Engineer: The target is a bacterial VOC family protein: MAIVNTAKITPFLWFEKDGREAAEYYTSIFPGSRILSDNGMVTNFELSGQRMAILTAGPHHPFNDAISFYVDCRDQEEVDRYWDRFIDDGGTESMCGWLQDRYGVRWQLIPQALIRLTNDPDPARAKRVVGAMLRMKRIVVRDLEQAYKDPS

The starting nanobody, numbered sequentially along its chain: QVQLQESGGGLVQAGGSLRLSCAASGNISSFLVVGWYRQAPGKEREFVAGILGSRLTFYADSVKGRFTISRDNAKNTVYLQMNSLKPEDTAVYYCAVGSFLGLYDPDEYDYWGQGTQVTVSS

In silico complex, binder last:
Amino acid sequence: MAIVNTAKITPFLWFEKDGREAAEYYTSIFPGSRILSDNGMVTNFELSGQRMAILTAGPHHPFNDAISFYVDCRDQEEVDRYWDRFIDDGGTESMCGWLQDRYGVRWQLIPQALIRLTNDPDPARAKRVVGAMLRMKRIVVRDLEQAYKDPS
Amino acid sequence: QVQLQESGGGLVQAGGSLRLSCAASGNISSFLVVGWYRQAPGKEREFVAGILGSRLTFYADSVKGRFTISRDNAKNTVYLQMNSLKPEDTAVYYCAVGSFLGLYDPDEYDYWGQGTQVTVSS
């Protein structure tokens, strides 16, 4: 069945195998998510309102850092819930809120505080927050706030 | 593929200055991070100074106020100005470049120089 969707642009991911299982995995993580259709090769799904598709078509196009999914996390509890889920399920931690999941797809799990504090109009404060972030894998909001407040 | 070569090391008395240079065979402006690390005998490599993007500079606490990192993209060269040198600064100094966000993690750098010895006598 051809994909019939109303989104003009849909991220379309190339998976070696198990694309339906991957879509089920992702939809189990993010609220407001569901599988839309699956014909064994193309799985259409929705992640928190974002239309997505997976093509299951062999090991020819691996994921890399050139594209990632940015998750707007409300606070530390949301960062920790998604981070722990991905890592416990076989993902690999990377720097500055990046990780790759068990399929090699790249994610950035970013608390709103990071964006707010790094956009502070005081360049010295913003720079300290960047410096703290550069030492982290999972982002720790308390440590960002400490760097923001304390010039040492 | 980039090759990096440090120069400017040597023997200097405590309180003195040295300027290290790191000449690159490739375009260093295309890398997200540029760093200087150092390694004393029997110790792990440690971060000294780094640049994120075009102008954000960061320093290890032990060298703040004494060392200045800079770069000249037209000359494809990175510099480390080292003032007020102490015997504790004695180490092999390495420059490195990387394409990801790991300024403080030596495993995140893509290319390393061969190193230059700095010896600070008391």
């Amino acid at each position: 069945m051809a994909i019939v969707n109303t989104a003009k642009i849909t991220p379309f991911l190339w998976f070696e195998k198990d694309g339906r299982e991957a879509a089920e995995y992702y939809t189990s993580i993010f609220p407001g998510s569901r599988i839309l259709s699956d014909n064994g090769m193309v799985t259409n799904f929705e992640l928190s309102g974002q239309r997505m598709a997976i093509l299951t078509a062999g090991p020819h196009h691996p994921f890399n850092d050139a594209i990632s999914f940015y998750v707007d996390c409300r606070d530390q509890e949301e960062v920790d819930r998604y981070w722990d889920r991905f890592i416990d399920d076989g993902g690999t931690e990377s720097m500055c809120g990046w990780l790759q999941d068990r399929y090699g797809v790249r994610w950035q799990l970013i608390p709103q505080a990071l964006i707010r504090l790094t956009n502070d109009p005081d360049p010295a404060r913003a720079k300290r927050v960047v410096g703290a972030m550069l030492r982290m894998k999972r982002i720790v909001v308390r440590d960002l706030e400490q760097a923001y407040k304390d010039p040492s | 593929q980039v090759q990096l070569q440090e120069s400017g090391g040597g023997l200097v008395q405590a309180g003195g200055s040295l300027r290290l240079s790191c000449a690159a065979s490739g375009n260093i402006s295309s890398f997200l991070v540029v760093g200087w690390y150092r390694q004393a005998p029997g110790k792990e490599r440690e971060f000294v100074a780094g640049i994120l993007g075009s102008r954000l500079t960061f320093y290890a606490d032990s060298v703040k106020g004494r060392f200045t990192i800079s770069r000249d993209n037209a000359k494809n060269t990175v510099y480390l100005q080292m003032n007020s040198l102490k015997p504790e600064d004695t180490a092999v100094y390495y420059c490195a470049v990387g394409s990801f966000l790991g300024l403080y993690d030596p495993d995140e750098y893509d290319y390393w120089g061969q190193g230059t010895q700095v010896t600070v006598s008391s």

Analyst: All structures and effects of edits here are computed predictions, not measurements.

Engineer: With F100M, is the binder predicted to become less sticky toward the target?

Analyst: Yes, much less. Binder F100, in CDR3, rests against target D65 and W98. Methionine keeps only D65, suggesting that a flexible chain cannot replace a flat ring against the tryptophan.

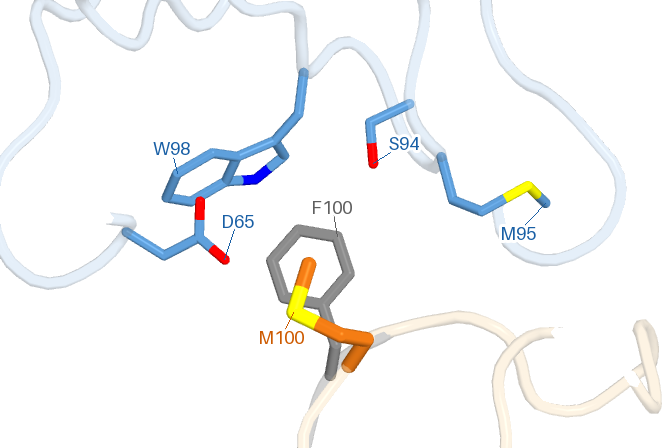
F100M beside target D65, S94, M95 and W98, with the old side chain gray, the new one orange and target residues blue. In every panel, a dashed line is a polar contact in that particular model; only those that persist from model to model count as bonds in the text.

Engineer: Is F100V a gain-of-affinity edit?

Analyst: No, predicted affinity falls sharply, and no reliable binding pose emerges. Valine is hydrophobic but probably too short to reach target D65 and W98.

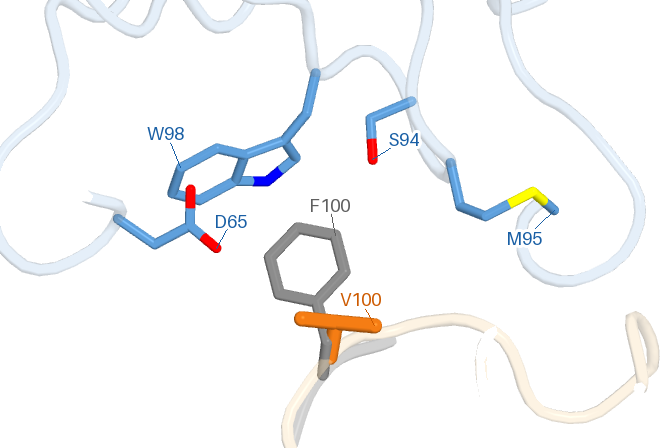
F100V with target D65, S94, M95 and W98.

Engineer: Would you expect G102P to improve, impair or maintain binding?

Analyst: It likely impairs it severely, leaving the pose uncertain. Binder G102 only grazes target M95, so contacts hardly explain this. CDR3 may need a backbone shape that glycine allows and proline forbids.

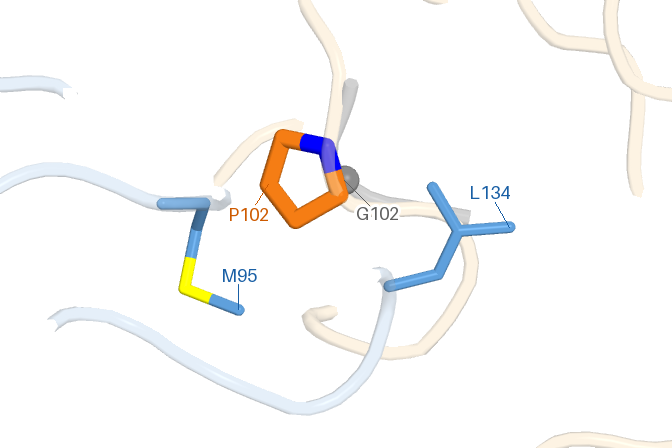
G102P with target M95 and L134.

Engineer: Does F100S+L101Y+Y104E make the binder less sticky?

Analyst: Yes, far less in the prediction, with no dependable pose. Besides F100, it replaces binder L101, which lies against target C96 and W98, and Y104, against target L134 and R135. Adding polarity across these largely hydrophobic contacts may be the problem, but no single edit can be blamed.

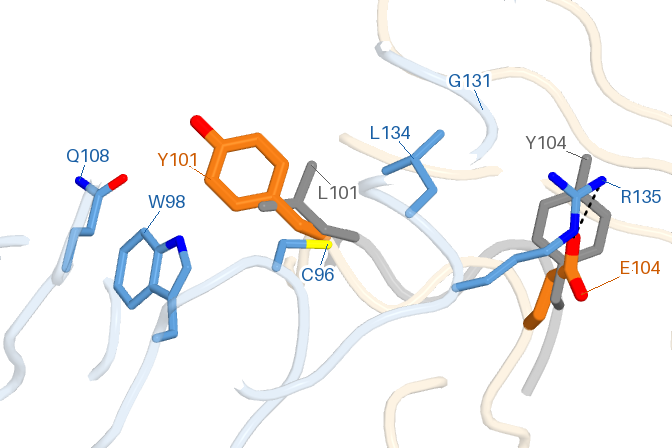
L101Y and Y104E with target C96, W98, Q108, G131, L134 and R135.

Engineer: Does F100Y gain affinity?

Analyst: No, computed affinity drops steeply. Tyrosine loses target W98 and only brushes D65, although binder L101 picks up target L134. The added hydroxyl may fit poorly and displace the ring, so being aromatic is not enough.

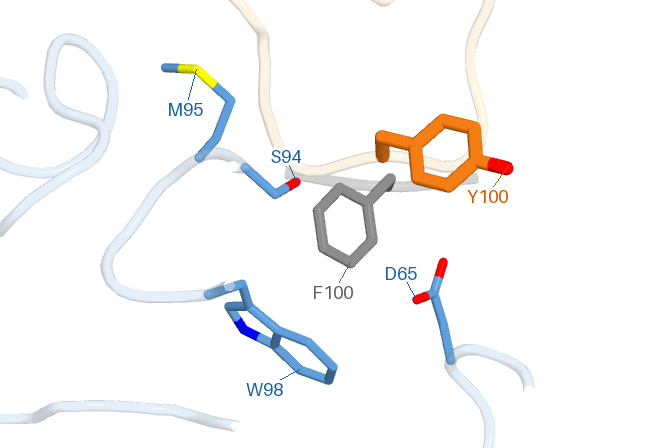
F100Y with target D65, S94, M95 and W98.

Engineer: What is your estimate for T57P+F100W+L101G?

Analyst: Binding is likely much weaker, and the binder has no clear placement. In CDR2, T57 makes a backbone hydrogen bond with target K127, which proline could disturb. Glycine removes the side chain that meets target C96 and W98. With those alongside it, the tryptophan's own effect is unknown.

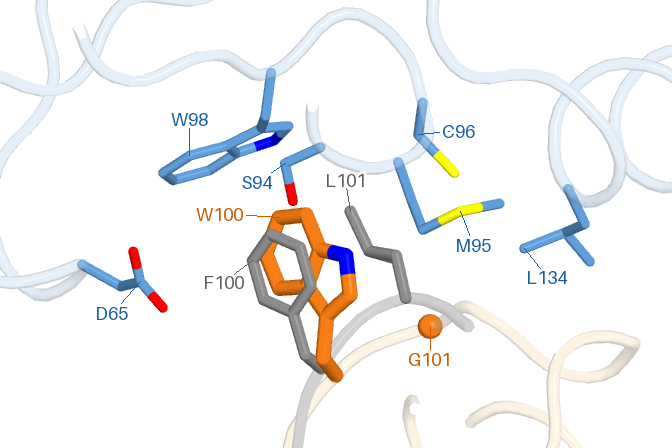
F100W and L101G, laid onto the baseline's pose, with target D65, S94, M95, C96, W98 and L134.

Engineer: Is the L52F variant less sticky?

Analyst: No, it is predicted to be stickier, and it becomes the baseline. Binder L52, in CDR2, touches target L134. Phenylalanine keeps that contact and adds V130, one helical turn away. The larger ring plausibly covers more of this hydrophobic face.

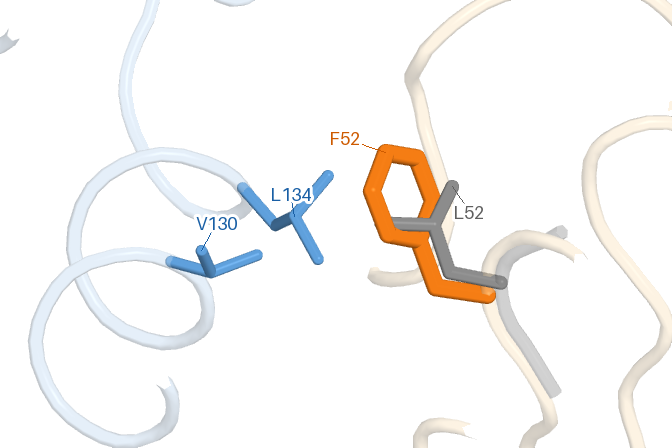
L52F with target V130 and L134.

Engineer: On that baseline, does L56P raise affinity?

Analyst: No, modelled affinity is greatly reduced. Binder L56 leans on target K127, whereas proline holds no consistent contact. Leucine probably suits the lysine's long hydrocarbon stem, and proline may also distort CDR2.

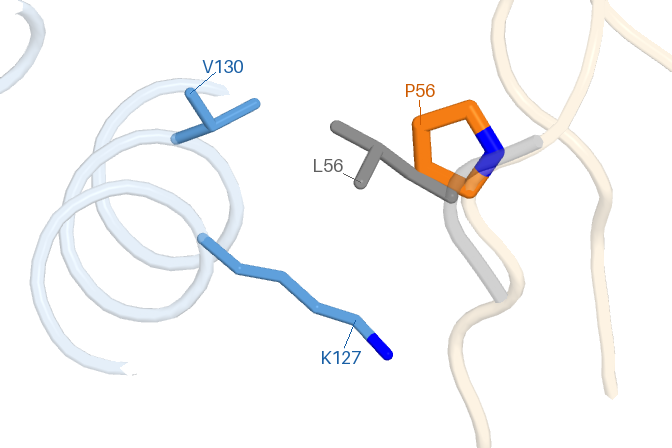
L56P with target K127 and V130.

Engineer: Does F58D improve, impair or maintain binding?

Analyst: It likely impairs it badly, with no convincing pose. Binder F58, in CDR2, lies across target K127, G131 and L134. Glycine leaves room on the helix for a flat ring, and a small charged aspartate presumably cannot cover that surface, even with a lysine nearby.

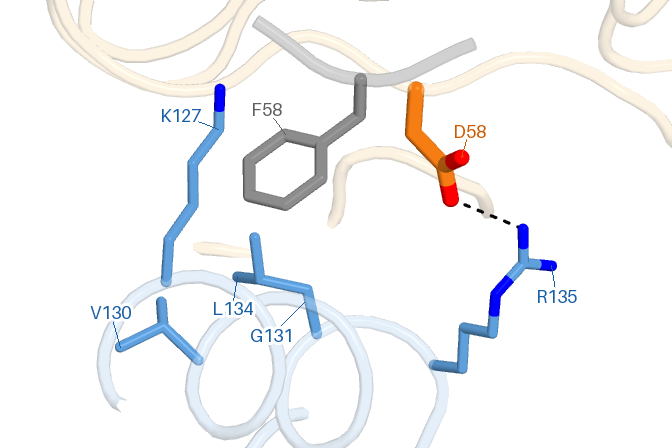
F58D with target K127, V130, G131, L134 and R135.

Engineer: Does the binder lose stickiness with Y104I?

Analyst: Yes, the predicted loss is large, and the pose becomes unreliable. Tyrosine can lay its ring against target L134 and R135. Branched isoleucine offers no such flat face, which suggests hydrophobicity alone is insufficient.

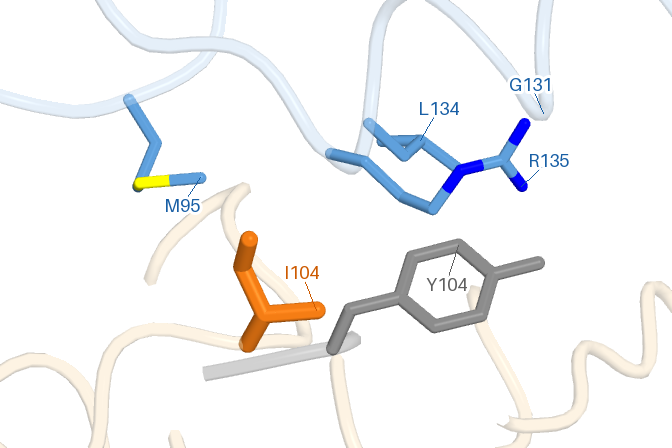
Y104I with target M95, G131, L134 and R135.

Engineer: Is F52P+F100Y+Y104G a gain in affinity?

Analyst: No, predicted affinity falls a long way, without a settled pose. It removes two binder rings that meet target L134 and includes F100Y, already unfavorable alone. Their shares cannot be separated.

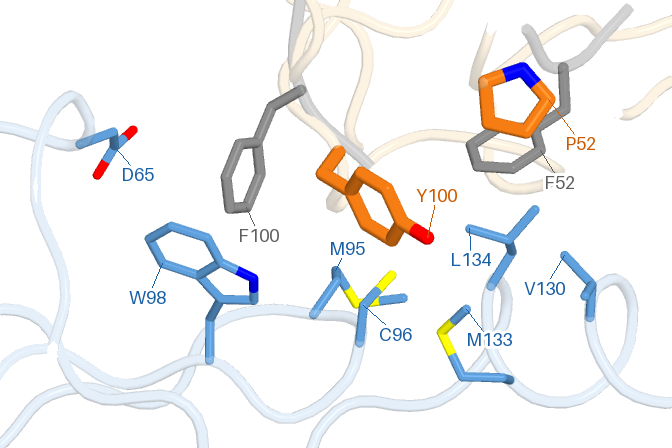
F100Y and F52P with target D65, M95, C96, W98, V130, M133 and L134.

Engineer: How would you expect F52L+Y104D+E108V to affect binding?

Analyst: It likely weakens it greatly, and the placement is uncertain. It restores the less favored leucine at binder position 52, trades the Y104 ring for a short acid, and changes E108, the CDR3 residue against target M95. The starting design holds a pose with that leucine, so the other edits probably contribute.

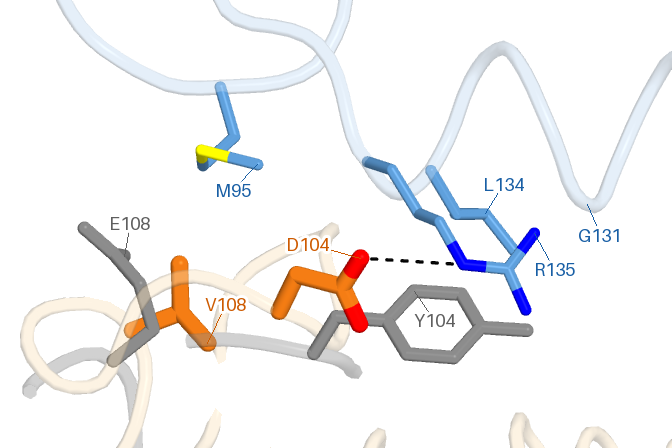
Y104D and E108V with target M95, G131, L134 and R135.

Engineer: Is the binder less sticky with F52P+G102F+Y104L?

Analyst: Yes, far less by prediction, with no trustworthy pose. The binder gives up rings that meet target V130, L134 and R135, while gaining bulk at the glycine beside target M95. Lost packing, crowding or both could be responsible.

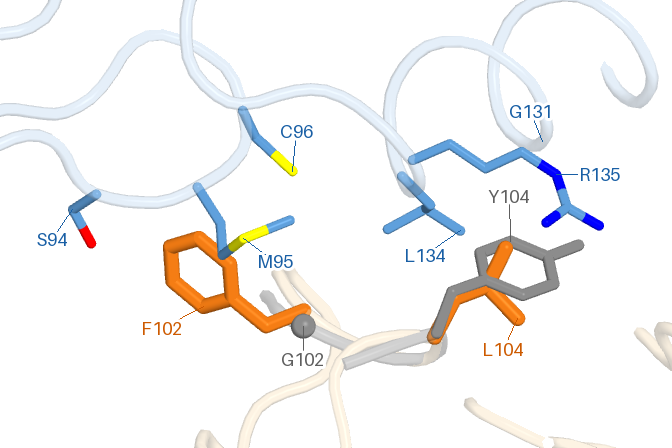
Y104L and G102F, laid onto the baseline's pose, with target S94, M95, C96, G131, L134 and R135.

Engineer: Does F58Y+F100W+L101F gain affinity?

Analyst: Yes, predicted affinity improves, and this becomes the baseline, retaining F52. Binder Y58 keeps the contacts with target K127, G131 and L134 and adds hydrogen bonds to the backbone of K127 and G131. Binder W100 keeps target D65 and W98, reaches M95 and hydrogen-bonds to S94. Binder F101 meets target C96 and W98, as leucine does.

The rings seem to preserve the packing while adding well-placed hydrogen bonds, though no edit can take the credit alone. F100W also appears in the much weaker T57P+F100W+L101G, so the accompanying edits matter.

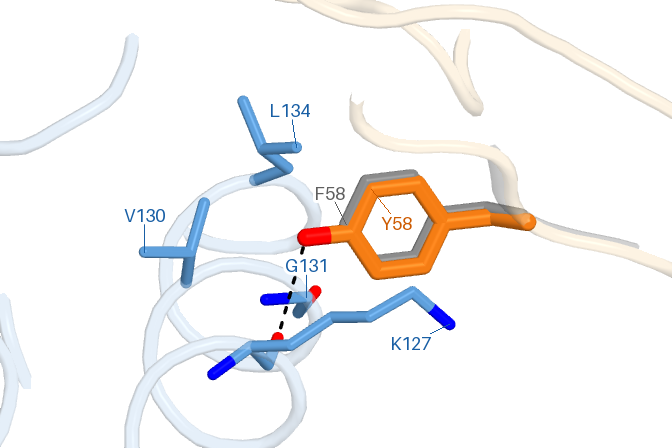
F58Y with target K127, V130, G131 and L134.

Engineer: From there, does Y58I+Y104K+E108H improve, impair or maintain binding?

Analyst: It likely impairs it heavily, and no firm pose emerges. Isoleucine lacks the ring and hydroxyl that binder Y58 presents to the target helix. Lysine brings positive charge near target R135, and histidine changes the partner of target M95. Any of these could contribute.

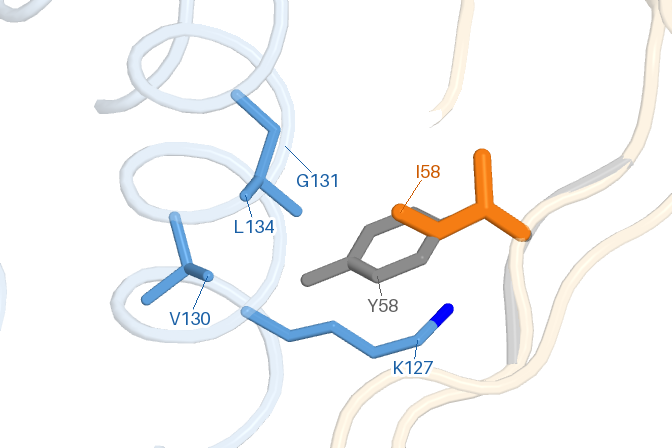
Y58I, laid onto the baseline's pose, with target K127, V130, G131 and L134.

Engineer: Does F52V+L56Y+Y58L leave the binder less sticky?

Analyst: Yes, much less in the model. Binder V52 loses target V130 and barely reaches L134. Binder position 56, touching target K127 and V130 in the baseline, keeps only V130. Binder L58 touches only target K127 and lacks the tyrosine's hydrogen bonds, and binder E108 loses target M95. Together, the edits appear to loosen the hold on the helix.

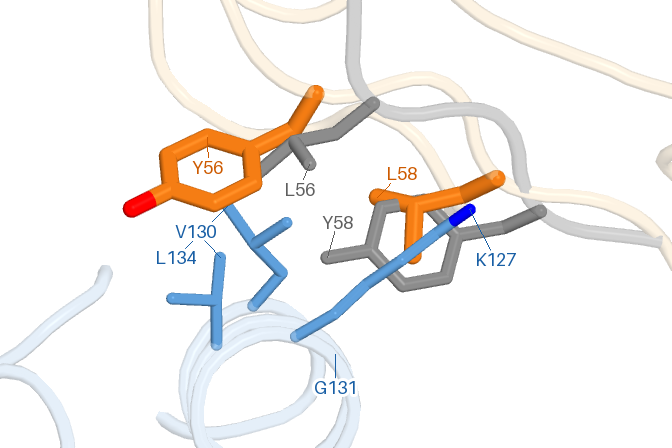
Y58L and L56Y with target K127, V130, G131 and L134.

Engineer: Which design is best overall?

Analyst: L52F+F58Y+F100W+L101F, which has a confidently modelled interface and is predicted to bind better than the start: QVQLQESGGGLVQAGGSLRLSCAASGNISSFLVVGWYRQAPGKEREFVAGIFGSRLTYYADSVKGRFTISRDNAKNTVYLQMNSLKPEDTAVYYCAVGSWFGLYDPDEYDYWGQGTQVTVSS

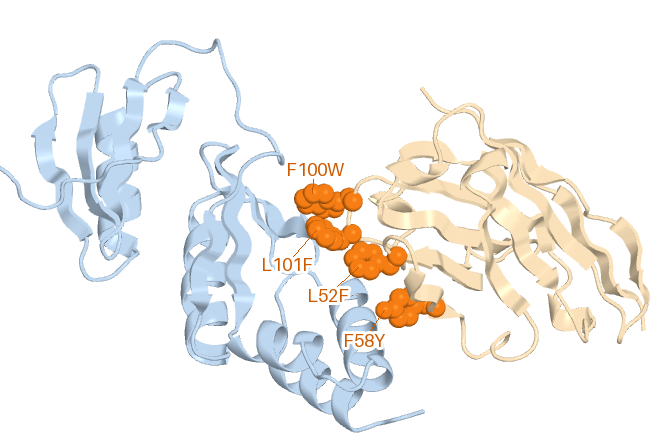
The whole final complex, with the target pale blue, the binder pale orange and side chains that differ from the start as orange spheres.

Engineer: What does this target want from a binder?

Analyst: The predictions favor aromatic rings on two patches. Along the target helix from K127 to R135, they favor binder phenylalanine at 52 against V130 and L134, tyrosine at 58 over G131 with backbone hydrogen bonds, and tyrosine at 104 against L134 and R135. Binder L56 and T57 support these at target K127.

At target D65, S94, M95, C96 and W98, they favor binder tryptophan at 100 with phenylalanine at 101, a pair seen only together with Y58. The best design also keeps binder G102 and E108, though E108 is never changed alone.

The predictions disfavor replacing the rings with small, aliphatic or charged side chains, and putting proline at binder position 56 or 102. Each ring also has to suit its site: tyrosine belongs to the best design at 58 and 104, yet is strongly disfavored at 100.